Substitutions in a minibinder against a bifunctional adenylyltransferase

The target is the bifunctional nicotinamide mononucleotide adenylyltransferase/ADP-ribose pyrophosphatase from Pseudomonadota, possibly a single domain of it.

Target sequence: MNYPRVGIGVLIFNNNKLLLGQRLGEHGHLTWGPPGGHLELGETFEMCAIRETQEETGLIISSPKVVAITNDVFDKERKHYVSIFLKAEYPSNQAIHIMEHDKVISWQWFSLHSLPEPLFLPLEHLIQEGYFMHNKGVTQYSSY

Starting minibinder: MSEELFNEIPGASFERVLEIVDVIADLPDKEERKLYLRIFARALYLMSGGKFSYEEIYRALEKEYRKARREYLRRQ

Structure prediction before any mutation:
């Protein structure tokens, strides 16, 4: 299959910190990215975001909202994703678990001003485009 | 017209939309191109918070897709 896949990334915020996990796998190995996965046949974006978040972290989020799209080519791995990002708030008092130990090392909260390196390519693209420049939520694309 | 619409959608821009439309226009299979147009239009619609209808967004997206597709075929 040589056409791009649709990827979902879930930006979960807790008091202006973002939930990221260090990835294990063939692409994006040891890079930091949000919970997410492939959009499956018959899923809405919101259904995918809720499913993937629960499968990977155990968190049950509600009302995720689509906020951005990136175009992400992993040249060396010969993979291509169009990534759709959804925003959600951390559901208070829920514990975060590593549900898929073969896919992620740990989940940690990061300030948007001190994000870890290296970032998973789709998240790196999102940030380079200025999507998170203001801490008042996702409001403004960079004016250049 | 299309440029104005896409620039009014939070998290999007005309430049970004054109980049993704070019990706879609290069796909070899017509049914895959149609599928990705619908997926992308749905995402833009949701990002708009209802400012534009799905149909308005799809029409604008399809217009840019047809331009990109014509250009792709001219370069074959």
């Amino acid at each position: 299959m040589n056409y791009p896949r649709v990827g979902i990334g879930v930006l979960i915020f807790n008091n202006n910190k973002l939930l990221l996990g260090q990835r294990l796998g063939e692409h994006g190995h040891l890079t930091w990215g949000p919970p997410g996965g492939h959009l499956e046949l018959g899923e809405t974006f919101e259904m995918c975001a809720i499913r993937e978040t629960q499968e990977e972290t155990g968190l049950i989020i509600s009302s995720p909202k689509v906020v951005a799209i990136t175009n992400d080519v992993f040249d060396k791995e010969r993979k291509h994703y169009v990534s759709i990002f959804l925003k959600a708030e951390y559901p208070s008092n829920q514990a975060i678990h590593i549900m898929e130990h073969d896919k992620v090392i740990s989940w940690q909260w990061f300030s948007l001003h001190s994000l870890p390196e290296p970032l998973f390519l789709p998240l790196e693209h999102l940030i380079q485009e200025g999507y998170f420049m203001h801490n008042k939520g996702v409001t403004q694309y960079s004016s250049y | 017209m299309s440029e104005e619409l896409f620039n009014e959608i939070p998290g999007a821009s005309f430049e970004r939309v054109l980049e993704i439309v070019d990706v879609i226009a290069d796909l070899p299979d017509k049914e895959e191109r149609k599928l990705y147009l619908r997926i992308f239009a749905r995402a833009l619609y949701l990002m708009s918070g209802g400012k534009f209808s799905y149909e308005e967004i799809y029409r604008a997206l399809e217009k840019e897709y047809r331009k990109a597709r014509r250009e792709y075929l001219r370069r074959q």

Every structure and binding effect described here is a computational prediction, not a measurement.

When G11F/A43I is introduced into the starting design, the predicted complex is far weaker. The binder's Gly11, in a loop, originally grazes the target's Val67 and Ala68, while Ala43, in helix 3, rests against the target's Phe45 and Ile69. The variant cannot be placed reliably on the target. Both substitutions add bulk, so crowding is plausible, but either could be responsible, and both are dropped.

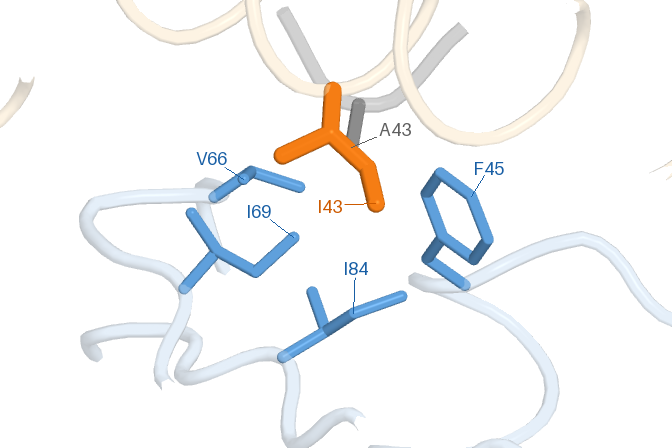
A43I near the target's Phe45, Val66, Ile69 and Ile84, with the old side chain gray, the new one orange and target residues blue. The close-ups each come from a single predicted structure, whose polar contacts are dashed; the discussion ignores those that don't recur across predictions.

Under Y36L/A43S, computed affinity goes down sharply, and the position of the binder becomes uncertain. Tyr36, in helix 3, had covered the target's Pro4 and Val6 and hydrogen-bonded to the Pro4 backbone. Leucine offers neither the ring nor the hydroxyl, and serine at 43 brings a polar group to a nonpolar contact. The two costs cannot be separated, and the starting design stays.

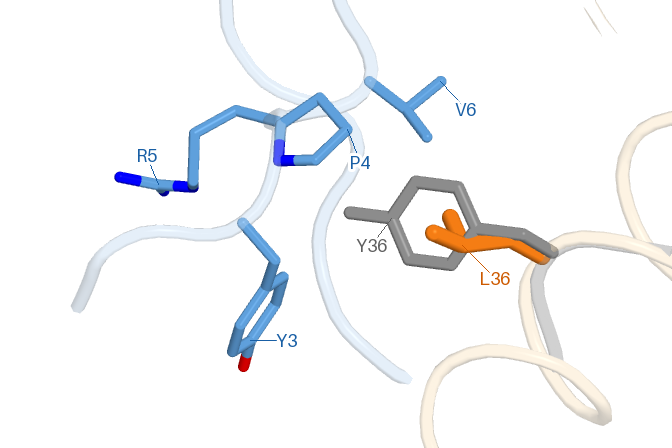
Y36L near the target's Tyr3, Pro4, Arg5 and Val6, with the variant laid onto the earlier design's pose.

M47F, in the next trial, is a probable impairment of binding, and a large one. Met47 of helix 3 lies along the target's strand from Val66 through Ile69, and with phenylalanine there no dependable binding mode emerges. Both side chains are hydrophobic, so I suspect shape: methionine can bend to follow the strand, whereas a broad, rigid ring cannot. Met47 is retained.

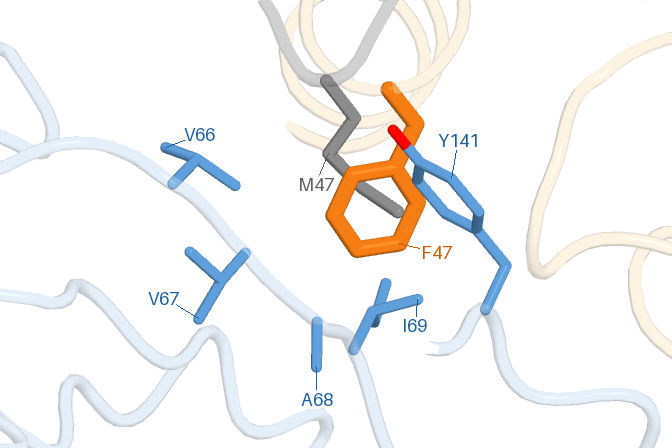
M47F beside the target's Val66, Val67, Ala68, Ile69 and Tyr141.

Predicted affinity after E32Q/Y36F stands above that of the best design so far, which until now has been the starting design. Position 32, in helix 3, trades a glancing contact with the target's Tyr3 for an equally light one with Pro4. Phe36 gives up the backbone hydrogen bond, but keeps its ring against the target's Pro4 and Val6 and also reaches Arg5. The hydroxyl therefore looks dispensable in this largely nonpolar setting. Neither substitution can claim the gain alone, and both are carried forward.

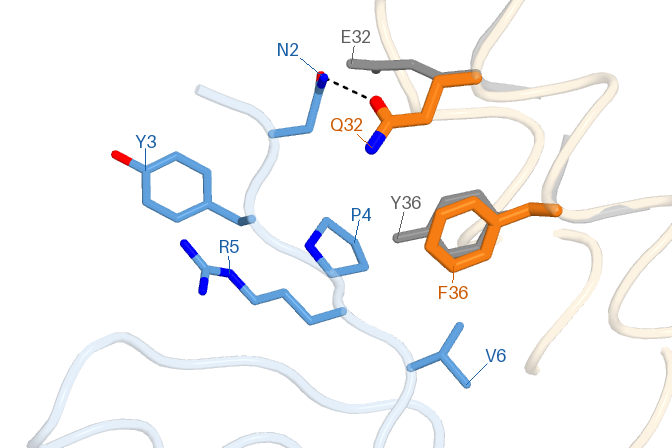
E32Q/Y36F beside the target's Asn2, Tyr3, Pro4, Arg5 and Val6.

If I20T/L27W goes ahead, the best design so far is expected to remain much the better binder. Ile20, in helix 2, sits against the target's Ile69 and Val82, and Leu27, in the following loop, meets the target's Pro4. The variant has no trustworthy placement. Threonine may be too small and polar for the first site, or tryptophan too large for the second, or both. Neither is kept.

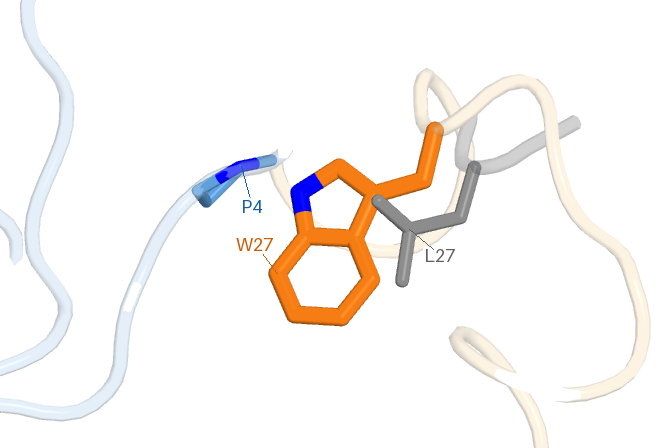
L27W next to the target's Pro4.

When R16E is introduced, the modelled complex is much weaker. Arg16, in helix 2, forms a salt bridge with the target's Glu129. Glutamate stays close to that residue, so an attraction becomes a meeting of like charges, which probably accounts for much of the loss. The binder's Glu19 also loses its hydrogen bond to the target's Asn71, while Gln32 gains contact with the target's Tyr3. Arginine stays.

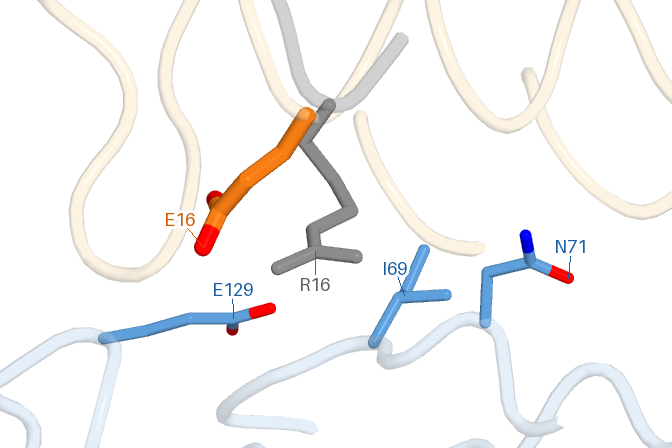
R16E with the target's Ile69, Asn71 and Glu129.

Under L27I, predicted affinity goes up. In the best design so far, Leu27 reaches only the target's Pro4, whereas isoleucine meets both Tyr3 and Pro4, and the binder's Gln32 settles against Tyr3 as well. Size and hydrophobicity are unchanged, which suggests that branching closer to the backbone fits the target's N-terminal loop better. Ile27 joins Gln32 and Phe36.

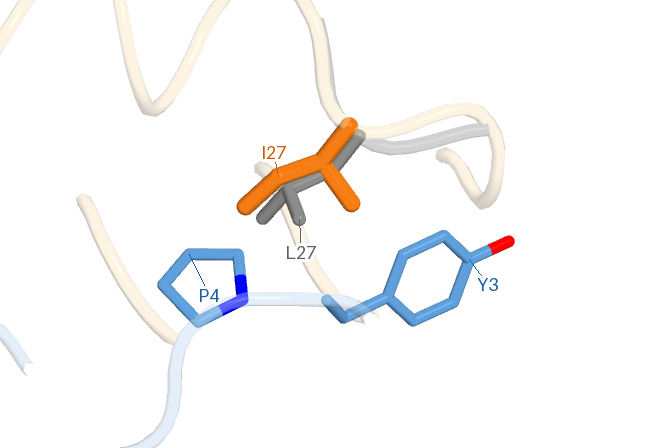
L27I beside the target's Tyr3 and Pro4.

R16W/L46W is predicted to impair binding severely, and the variant finds no convincing seat on the target. It removes Arg16's salt bridge to the target's Glu129 and replaces Leu46, which lies in helix 3 against the target's Phe45 and Val66. An indole may be too bulky at either site, but this trial cannot tell us which. Both substitutions are discarded.

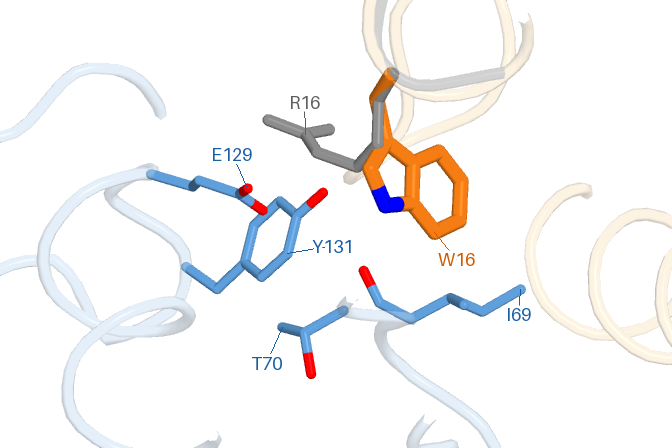
R16W near the target's Ile69, Thr70, Glu129 and Tyr131, with the variant laid onto the earlier design's pose.

Computed affinity after S13N stands about level with that of the best design so far. Neither serine nor asparagine at this loop position holds a lasting contact with the target. The binder's Pro28 and Gln32 slip away from the target's Tyr3 at no evident cost, so those contacts seem to matter little here. Ser13 remains.

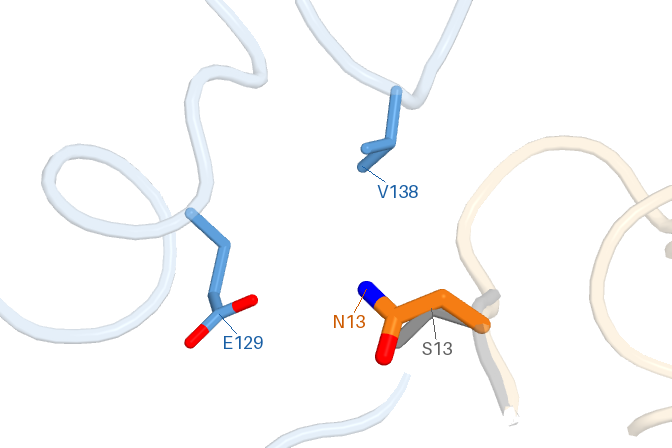
S13N with the target's Glu129 and Val138.

If P28L goes ahead, the best design so far is predicted to be the better binder. Pro28 lies against the target's Tyr3, while leucine only brushes Met1. That contact was just lost without penalty, so it is an incomplete explanation. Proline also restricts the backbone, and may help to hold the loop that presents Ile27. It stays in place.

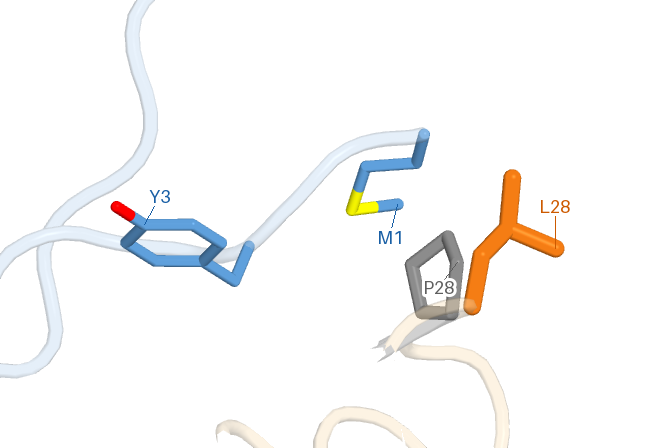
P28L near the target's Met1 and Tyr3.

When L44Y is introduced, the predicted complex is tighter. Leu44, in helix 3, has no persistent contact with the target, but the longer tyrosine reaches Ile69. Its neighbours adjust too: the binder's Phe40 gains the target's Val82 and Ile84, and Arg16 hydrogen-bonds to the Ile69 backbone. Arg16 keeps its salt bridge to the target's Glu129 while lying less closely against it, and the binder's Glu19 and Pro28 lose contact with Asn71 and Tyr3, respectively. Fuller coverage of the hydrophobic strands appears to outweigh these peripheral losses. Tyr44 is carried forward.

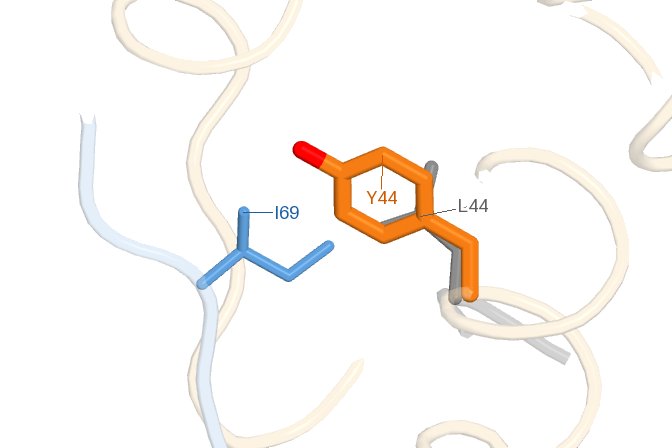
L44Y beside the target's Ile69.

Under R59E, modelled affinity holds roughly steady. Position 59 is in helix 4 of the binder, and neither side chain engages the target. A charge reversal that was costly at position 16 seems harmless away from the interface. It brings no advantage and is not adopted.

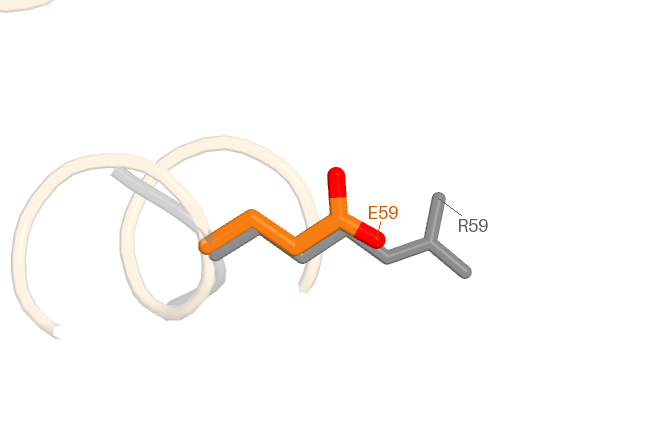
R59E, with no target residue close enough to be drawn.

K51L is a probable wash for binding. This loop position makes no sustained contact with the target as lysine or as leucine, so the added hydrophobic surface presumably has nothing to cover. The binder's Ile27 loses touch with the target's Pro4 without an apparent penalty. Lys51 is retained.

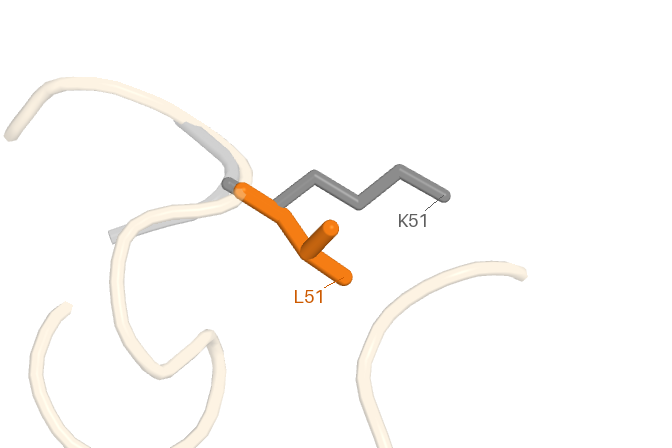
K51L, with no target residue near enough to be shown.

Predicted affinity after S13N/L35E is much the same as that of the best design so far. Asn13 now skims the target's Glu129, and the binder's Arg16 picks up Thr70. Position 35, although in helix 3 with so many interface residues, stays clear of the target before and after. The new contacts seem to add little, and the pair is left out.

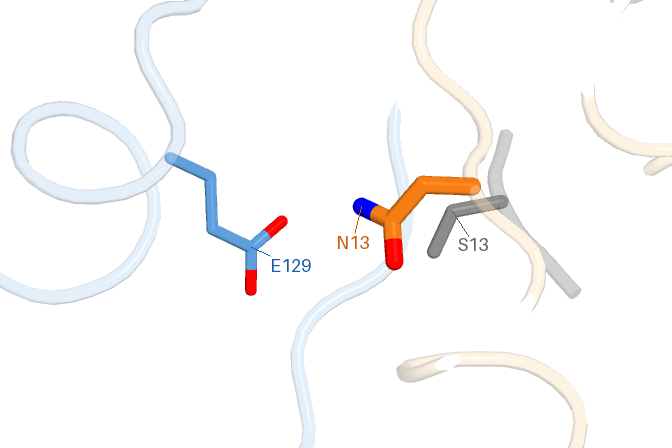
S13N near the target's Glu129.

If R16L goes ahead, the best design so far is expected to be roughly matched as a binder. Leucine gives up both the salt bridge to the target's Glu129 and the hydrogen bond to the Ile69 backbone, and leans against Ile69 instead. Nonpolar contact apparently makes up for the polar interactions. This suggests that R16E suffered more from adding a negative charge than from losing a positive one, although that trial preceded Ile27 and Tyr44. With nothing gained, Arg16 stays.

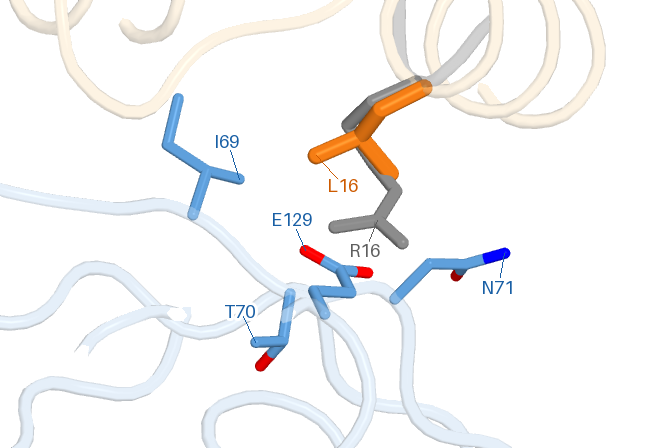
R16L with the target's Ile69, Thr70, Asn71 and Glu129.

When R42E is introduced, the computed complex is essentially no different in strength. Arg42, in helix 3, lies against the target's Phe45, and glutamate does the same, while the binder's Arg16 gains contact with Thr70. The ring probably meets the aliphatic part of either side chain, leaving the terminal charge unimportant. The substitution is not taken up.

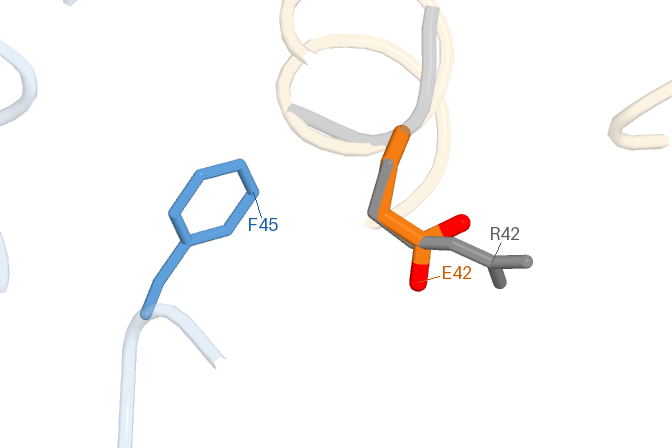
R42E beside the target's Phe45.

Under Q32E/Y44L, predicted affinity goes down steeply. Both positions return to their starting residues. Glu32 loses glutamine's light touch on the target's Tyr3, and Leu44 no longer reaches Ile69. The binder's Phe40 lets go of Val82 and Ile84, and Arg16 loses its backbone hydrogen bond. Renewed contacts of the binder's Arg16, Pro28 and Phe36 with the target's Glu129, Tyr3 and Arg5, respectively, evidently fail to compensate. This largely undoes the rearrangement seen with L44Y, though the charge restored at 32 may share the blame. Gln32 and Tyr44 remain.

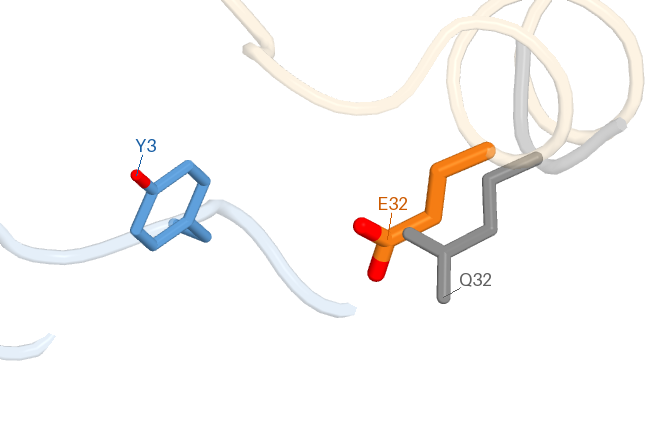
Q32E near the target's Tyr3.

E8S/S13N looks like a wash in predicted binding. Position 8, in helix 1, has no regular contact with the target as either residue, and Asn13 again only grazes the target's Glu129. Neither appears to add anything useful to the interface, and neither is kept.

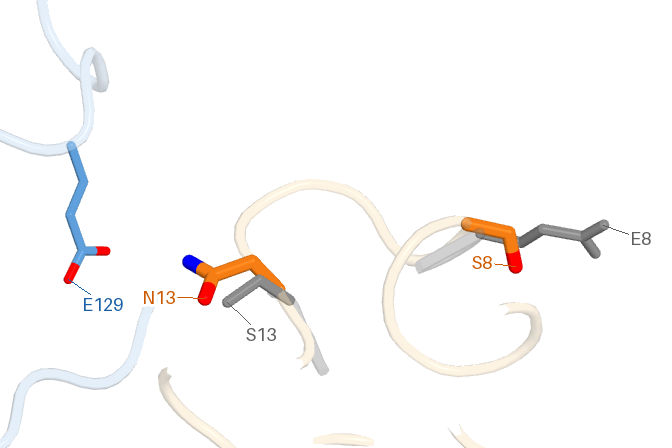
E8S/S13N with the target's Glu129.

The best design overall carries L27I/E32Q/Y36F/L44Y. It is predicted to bind far better than the starting design, and its interface is modelled with confidence.

Final sequence: MSEELFNEIPGASFERVLEIVDVIADIPDKEQRKLFLRIFARAYYLMSGGKFSYEEIYRALEKEYRKARREYLRRQ

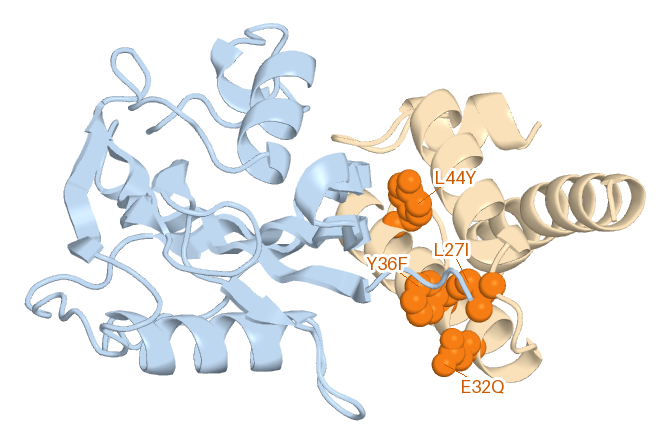
The whole final complex, with the target pale blue, the binder pale orange and the side chains that differ from the start as orange spheres.

For this target, the predictions favor a closely fitted hydrophobic face on binder helices 2 and 3. The binder's Ile20, Phe40, Tyr44 and Met47 gather around the target's Ile69, with Phe40 extending to Val6, Val82 and Ile84. Position 44 does better with the reach of tyrosine than with leucine, and position 47 with flexible methionine than with phenylalanine. The binder's Ile39, Arg42, Ala43 and Leu46 cover the target's Phe45. Around the target's Pro4, the favored arrangement has Val23, a branched Ile27 followed by Pro28, and Phe36, whose benefit was seen together with a neutral Gln32.

Charge matters locally in these models. Position 16 accepts arginine or leucine, but an acid there, facing the target's Glu129, is to be avoided, while position 42 accepts either charge. The substitutions tried at 8, 13, 35, 51 and 59 offer no predicted gain. The predictions also counsel caution with large rings at 11, 16, 27 and 46, threonine at 20, leucine at 36 and a larger or polar residue at 43, though each of these was tried only alongside another substitution.